# Nanobody mutations against a plasmid stabilization system protein

Target, a plasmid stabilization system protein from Hyphomicrobiales (possibly one domain of it): MQQLPVYYLREALSDIENIFAYVLKQSQSAVVAIRFVERIYNRCEKIGNAPSGGVKRDDLAQGIRLVPFEKTAVILYRIENQTVQITNIFAGGRDYAAILRHKENDDPV

Starting nanobody: QVQLVESGGGLVQAGGSLRLSCAASGSIISLIIRGWYRQAPGKQRELVAAISNKDDAWYADSVKGRFTLSRDNAKNTVYLQMNSLKPEDTAVYYCNVLPGKHYWGQGTQVTVSS

Predicted starting complex, target first:
Amino acid sequence: MQQLPVYYLREALSDIENIFAYVLKQSQSAVVAIRFVERIYNRCEKIGNAPSGGVKRDDLAQGIRLVPFEKTAVILYRIENQTVQITNIFAGGRDYAAILRHKENDDPV
Amino acid sequence: QVQLVESGGGLVQAGGSLRLSCAASGSIISLIIRGWYRQAPGKQRELVAAISNKDDAWYADSVKGRFTLSRDNAKNTVYLQMNSLKPEDTAVYYCNVLPGKHYWGQGTQVTVSS
């Protein structure tokens, strides 16, 4: 079993912030929103335990992998320099393929 | 690394007001300071107030109507205005940043005397 450290890119942190805002507004509970974000972080950390387990999605961006998280959310990541790098988290059935085609800050090496 | 600096605490009489500030600096900084926690001696740290990046705010029932959160994104600073303070508000107050794990500052002591 290969275990890699997990890091979060800036846009993944922004996605988590937007998810926090959405859940806070819908639930009217900071406890519910914080616990949901904690579950996102926990799922992201588990990617490090089996980094090759996500679905390859090079069609979205070079080296991208995807894992599902709770019904309608997806976590996107890549493996680089023996680390897992979380690139995005999309929730609520968003068209993440369209969103990714508009991005300009893909992190070239 | 992230550094959090809480300030604005002090000793105040019941019914008084204080304004706490929290500034973040360091290598992982963006839209990050979103809440205030407090911890009284011998008690668990509790969430007092939180604000989203859309300016929706939440307050614990014990402070609702008395405390107000606000943000200054240009300064990467969050403020907690505390009015009508009560002795049970006495605690160390912490702001919190949530990138992947919790980062805590040293806190700022608020003491409310009767």

The site was a mostly helical face of the target, running from R10 to E45, with strand residues V6 and Y8 alongside. It mixed hydrophobic side chains such as F20, L24 and I34 with polar ones such as E17 and N18. Numbering is sequential along each chain and follows no antibody scheme.

Each effect below reflects how a predicted complex was rated, so structures and outcomes alike were computed, not measured. Every variant was made from the running best, initially the starting nanobody, and compared with it.

## W58I

Binder W58, in CDR2, lay against target L24, S29 and A30. With isoleucine there, the variant ranked far worse. It had no reliable pose, so its contacts could not explain the loss. Isoleucine branches close to the backbone and may have fitted poorly where the flat ring had been.

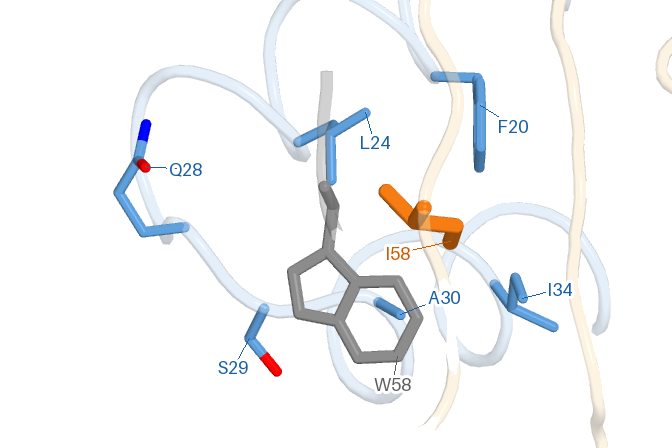
W58I near target L24, S29 and A30, with the old side chain gray, the new one orange and target residues blue. These views use one predicted model apiece and draw its polar contacts as dashes; a bond that most other predictions lack is treated as absent in the text.

## N53S

Binder N53, also in CDR2, touched target E17 and hydrogen-bonded to N18. The serine variant was predicted to bind more weakly and was dropped. Its placement was again uncertain, though the shorter side chain may have been unable to reach N18.

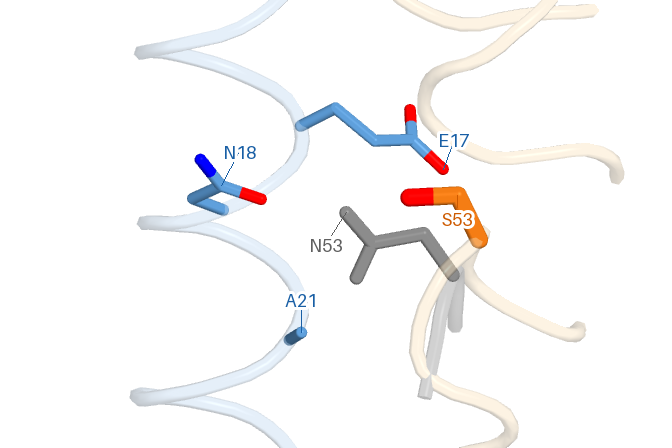
N53S, laid onto the earlier design's pose, near target E17, N18 and A21.

## W58G

This mutation removed the binder side chain that rested on target L24, S29 and A30. The variant ranked far better and became the running best.

G58 only grazed L24 and A30, and binder N53 lost its packing with E17. However, binder I33, L47 and A50 gained contacts with target V37, V31 and I34, respectively. Removing the ring probably let these hydrophobic surfaces settle together.

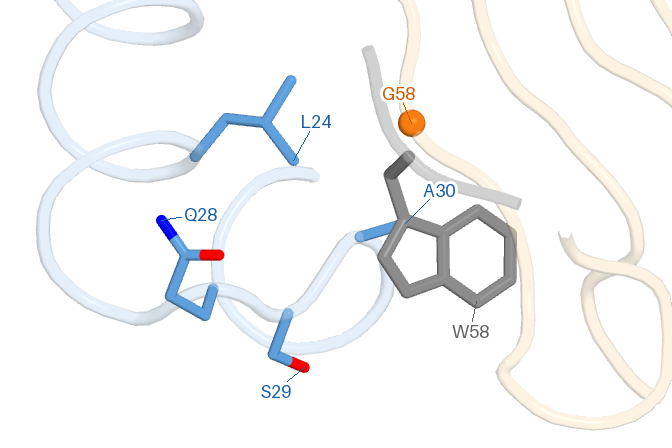
W58G beside target L24, Q28, S29 and A30.

## A50Y, D56E and Y59N

In CDR2, binder A50 touched target I34, D56 lay against F20 and A21, and Y59 brushed A30. Changing all three gave a variant predicted to bind much more weakly, which was discarded.

Y50 met target F20, L24 and A30 instead of I34, E56 kept only A21, and N59 had no consistent contact. Binder S52 also lost F20. The tyrosine may have crowded a close fit, but the mutations were not separated.

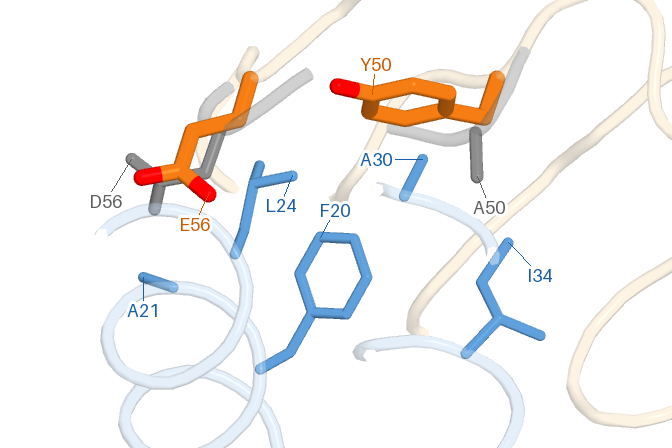
A50Y and D56E with target F20, A21, L24, A30 and I34.

## L31K

Binder L31, in CDR1, had no consistent target contact in the running best. Lysine there ranked worse and was not kept.

K31 skimmed target R10, L13 and E17. Binder N53, L98 and H102 gained contacts, while I32 left target I16 and E17, and K54 lost its hydrogen bond to S14. These mixed changes offered no clear cause.

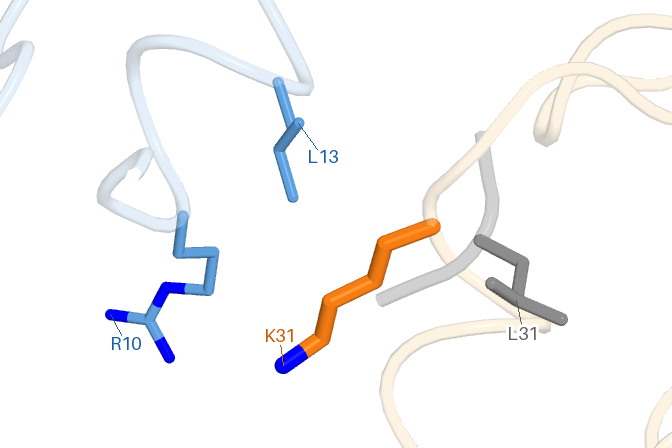
L31K near target R10 and L13, with the old binder laid onto the new pose.

## S30R

Binder S30, in CDR1, lightly touched target L13. Arginine left the ranking about the same, and the running best stood.

R30 rested on L13 and hydrogen-bonded to the backbone of target Y8, while binder H102 gained a bond to E38. The cost of ordering a long, flexible side chain may have offset these additions.

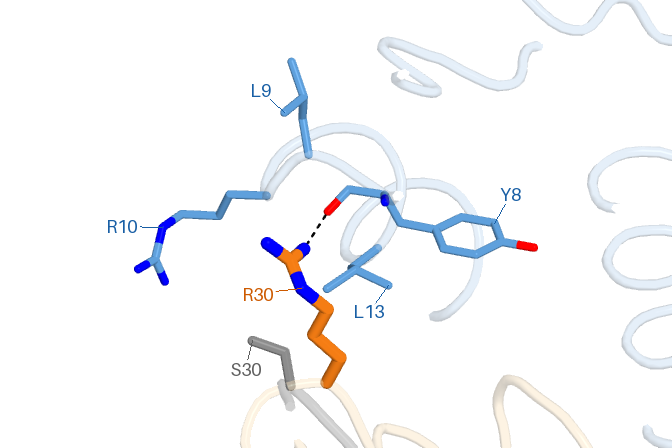
S30R near target Y8, L9, R10 and L13.

## G58Q

Binder G58 made only faint contact with target L24 and A30. With glutamine in its place, the variant was predicted to bind more weakly and was set aside.

Q58 touched target L24, Q28, S29 and A30 and hydrogen-bonded to Q28. But the pose shifted, and binder K54 lost its contacts with S14, E17 and N18. A side chain at 58 seemed to win local contacts at the expense of the wider fit. Size alone was not the explanation, since isoleucine had fared far worse than tryptophan.

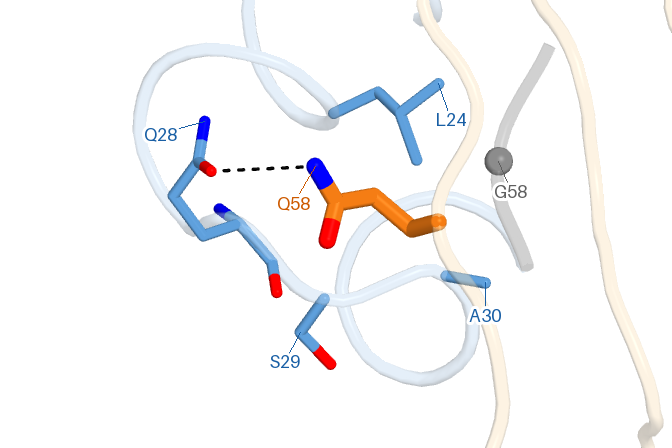
G58Q beside target L24, Q28, S29 and A30.

## L31K and P99Y

Binder L31 lacked a stable contact, and P99, in CDR3, sat against target Y41. The double mutant ranked better, and both mutations were carried forward.

K31 and Y99 both leaned on target L13, and Y99 also reached Y8. Binder S52 gained E17 and H102 bonded to E38, while I32 lost packing with I16 and E17. Because L31K alone had ranked worse, P99Y made the difference in this pairing, perhaps by covering hydrophobic surface beyond proline's reach.

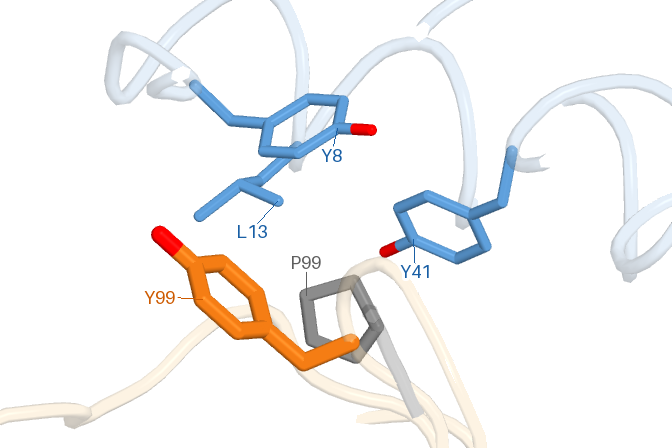
P99Y among target Y8, L13 and Y41.

## D56E and G100S

Binder D56 touched target A21, and G100, in CDR3, grazed Y8, Y41 and E45. Predicted binding was essentially unchanged by the pair, so neither mutation was retained.

E56 still touched A21, and S100 hydrogen-bonded to E45. Binder K31 gained target R10 as S52 lost E17. The new bond may have done little more than replace one to water.

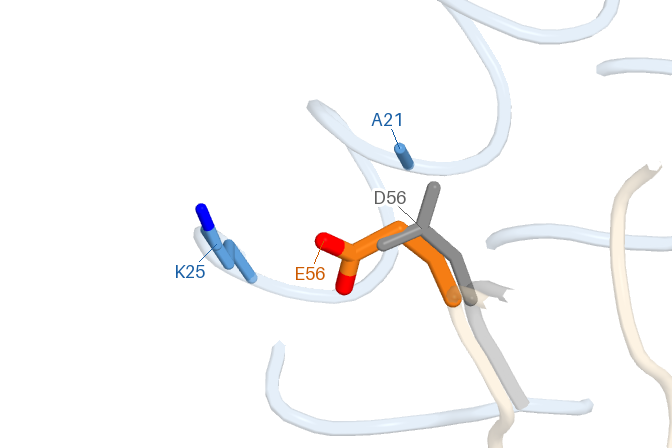
D56E near target A21 and K25.

## I32L, N53G and L98Y

Binder I32 brushed target E17, N53 made a backbone hydrogen bond with E17, and L98, in CDR3, lay on V37 and Y41. The triple mutant ranked worse and went no further.

L32 touched target L13, and G53 kept the backbone bond. Y98 contacted E38 and Y41 and hydrogen-bonded to N42, but left V37. Losing that hydrophobic contact or loosening CDR2 with glycine could each have hurt.

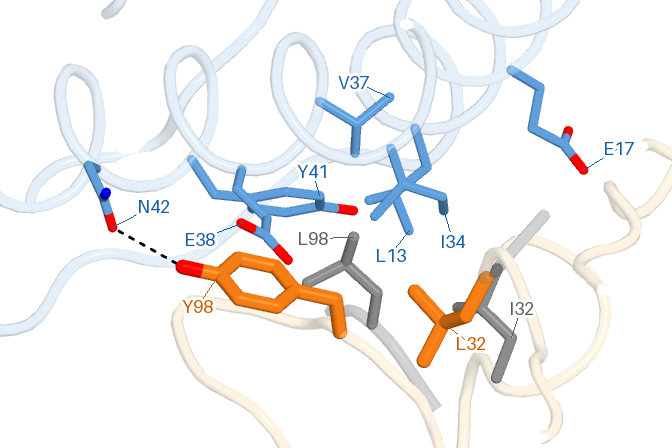
L98Y and I32L with target L13, E17, V37, E38, Y41 and N42.

## I29S, S52N and G100R

Binder I29 had no lasting contact, S52 rested on target E17 and F20, and G100 just reached Y8, Y41 and E45. This variant was predicted to bind more tightly and became the running best, with all three mutations.

S29 skimmed target L13, and N52 added a hydrogen bond to the E17 backbone. R100 lay against Y8 and Y41, bonded to the V6 backbone and formed a salt bridge with E45, while binder Y99 lost Y8. Arginine's long stem and charged tip appeared to suit aromatic rings beside an acid, though the gain belonged to the trio.

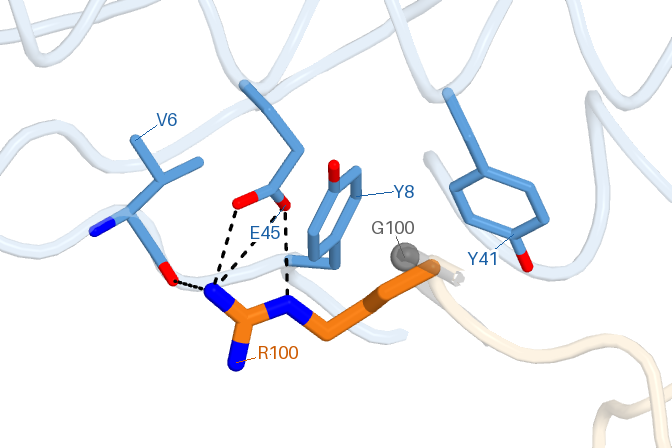
G100R among target V6, Y8, Y41 and E45.

## K31N

Binder K31 by now touched target R10, L13, S14 and E17. The asparagine variant ranked about level with the running best, which kept its lysine.

N31 retained only L13 and E17. Lysine's charge and extra reach therefore seemed to contribute little.

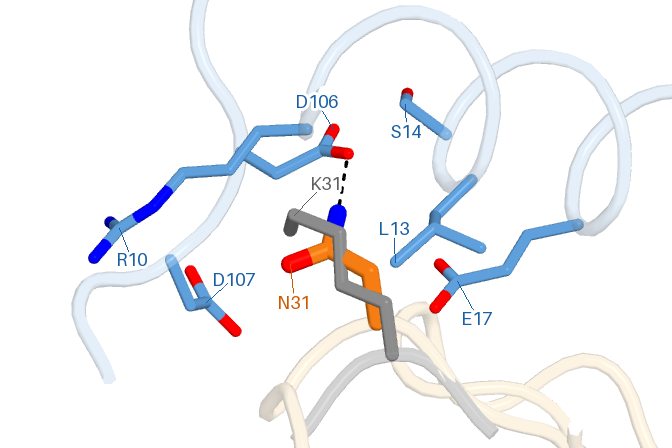
K31N near target R10, L13, S14 and E17.

## A50W and R100Y

Binder A50 sat against target F20 and I34, while R100 engaged V6, Y8, Y41 and E45. With aromatic residues at both positions, the variant ranked far worse and was rejected.

W50 touched target F20 and L24 but not I34, and Y100 kept only Y41. Binder I33 lost V37, and N52 lost F20 and its bond to the E17 backbone. Crowding at 50, echoing the A50Y combination, and the missing salt bridge were both plausible causes.

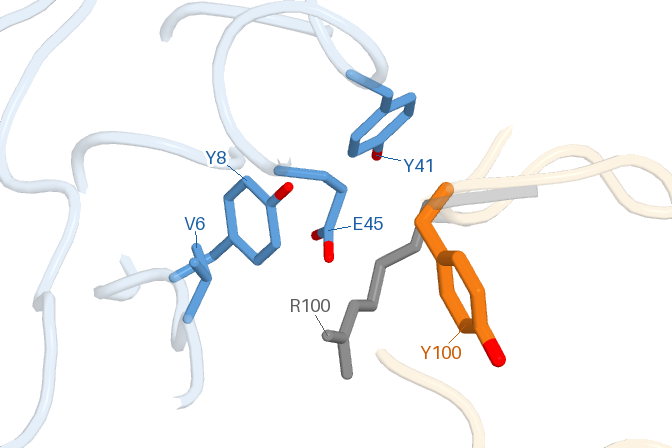
R100Y with target V6, Y8, Y41 and E45.

## D56F

Binder D56 touched target A21. Phenylalanine made no appreciable difference to predicted binding and was not adopted.

F56 also touched just A21. That an acid and an aromatic ring served equally suggested a tolerant position at the rim of the interface.

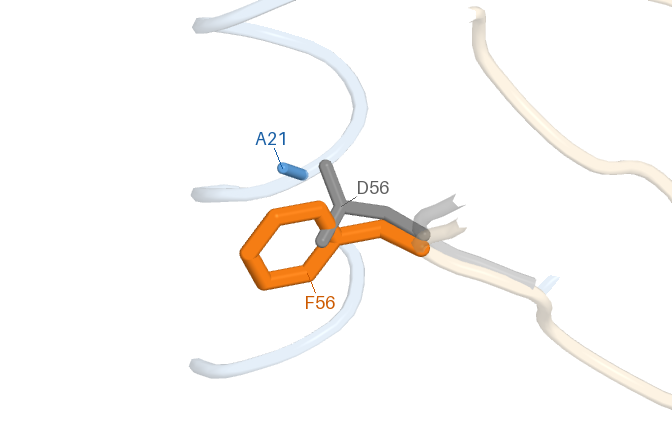
D56F beside target A21.

## I33T and L98I

Binder I33, in CDR1, lay against target F20 and V37, and L98 spanned I34, V37, E38 and Y41. The double mutant was predicted to bind more weakly, so the running best held.

T33 hydrogen-bonded to target E17 in place of its hydrophobic contacts, and I98 kept only I34 and Y41. Binder N53 and Y99 gained contacts, but K31 lost S14 and E17, and R100 lost its bond to V6. Both mutated residues had left target V37, which may have mattered, although neither mutation was tested alone.

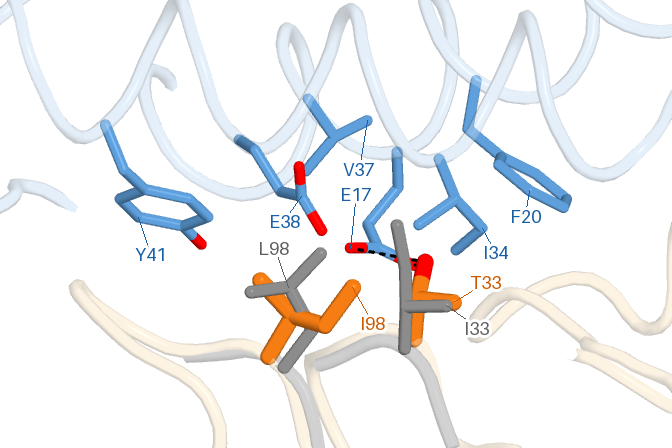
L98I and I33T with target E17, F20, I34, V37, E38 and Y41.

## I32L

Binder I32 made only glancing contact with target E17. The leucine variant ranked much the same and was not taken forward.

L32 formed a backbone hydrogen bond with E17, and binder Y99 gained Y8 and Y41. This hinted that the earlier I32L triple mutant had suffered from N53G or L98Y, although its background differed.

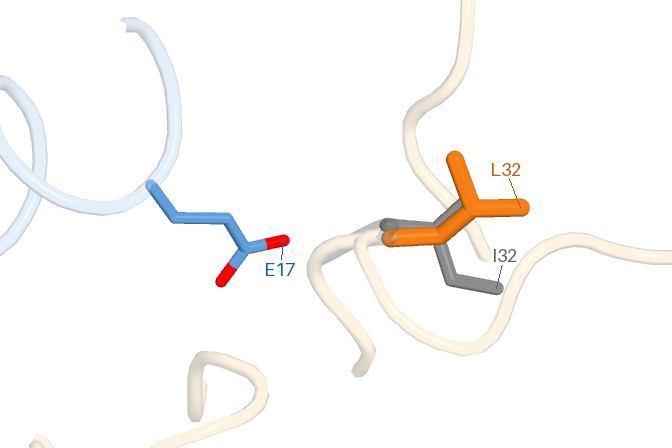
I32L beside target E17.

## R100L

Binder R100 rested on target Y8 and Y41, bonded to the V6 backbone and paired with E45. Leucine there ranked worse, and arginine stayed.

L100 preserved the contacts with both tyrosines but made neither polar interaction. Arginine's advantage therefore probably came from its charged, hydrogen-bonding tip.

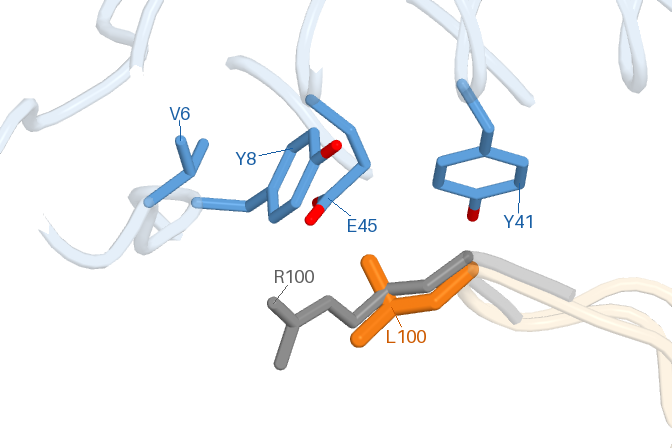
R100L among target V6, Y8, Y41 and E45.

## The overall best design

The best design carried I29S, L31K, S52N, W58G, P99Y and G100R. It ranked far better than the starting nanobody, and its interface was predicted with confidence.

Final sequence: QVQLVESGGGLVQAGGSLRLSCAASGSISSKIIRGWYRQAPGKQRELVAAINNKDDAGYADSVKGRFTLSRDNAKNTVYLQMNSLKPEDTAVYYCNVLYRKHYWGQGTQVTVSS

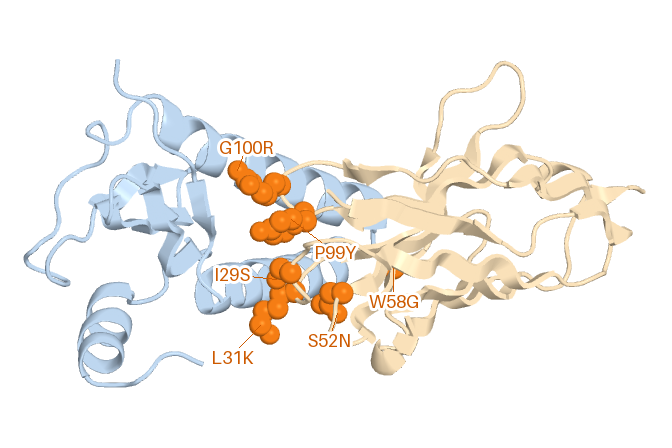
The final complex, with the target pale blue, the binder pale orange and side chains that differ from the start as orange spheres.

## What the predictions favor for this target

The predictions favored close hydrophobic cover of target F20, A30, V31, I34 and V37, supplied by binder I33, L47, A50 and L98. Glycine at binder 58 appeared to make room for that fit and gave the clearest single gain. Variants with large aromatics at 50, threonine at 33, or tyrosine or isoleucine at 98 all ranked lower. These changes look best avoided, though each came with other mutations.

In CDR3, the favored residues were tyrosine at 99, against target L13, and arginine at 100, which covered Y8 and Y41 while bonding to V6 and E45. Binder H102 added a hydrogen bond to E38. In CDR2, polar N52, N53 and K54 bonded to target E17 and N18, and both variants that shortened N53 ranked worse.

Binder positions 30, 32 and 56 tolerated the single changes tried, as did 31 in the final background. Extra contacts alone did not ensure tighter predicted binding, particularly when a larger side chain disturbed the fit of its neighbours.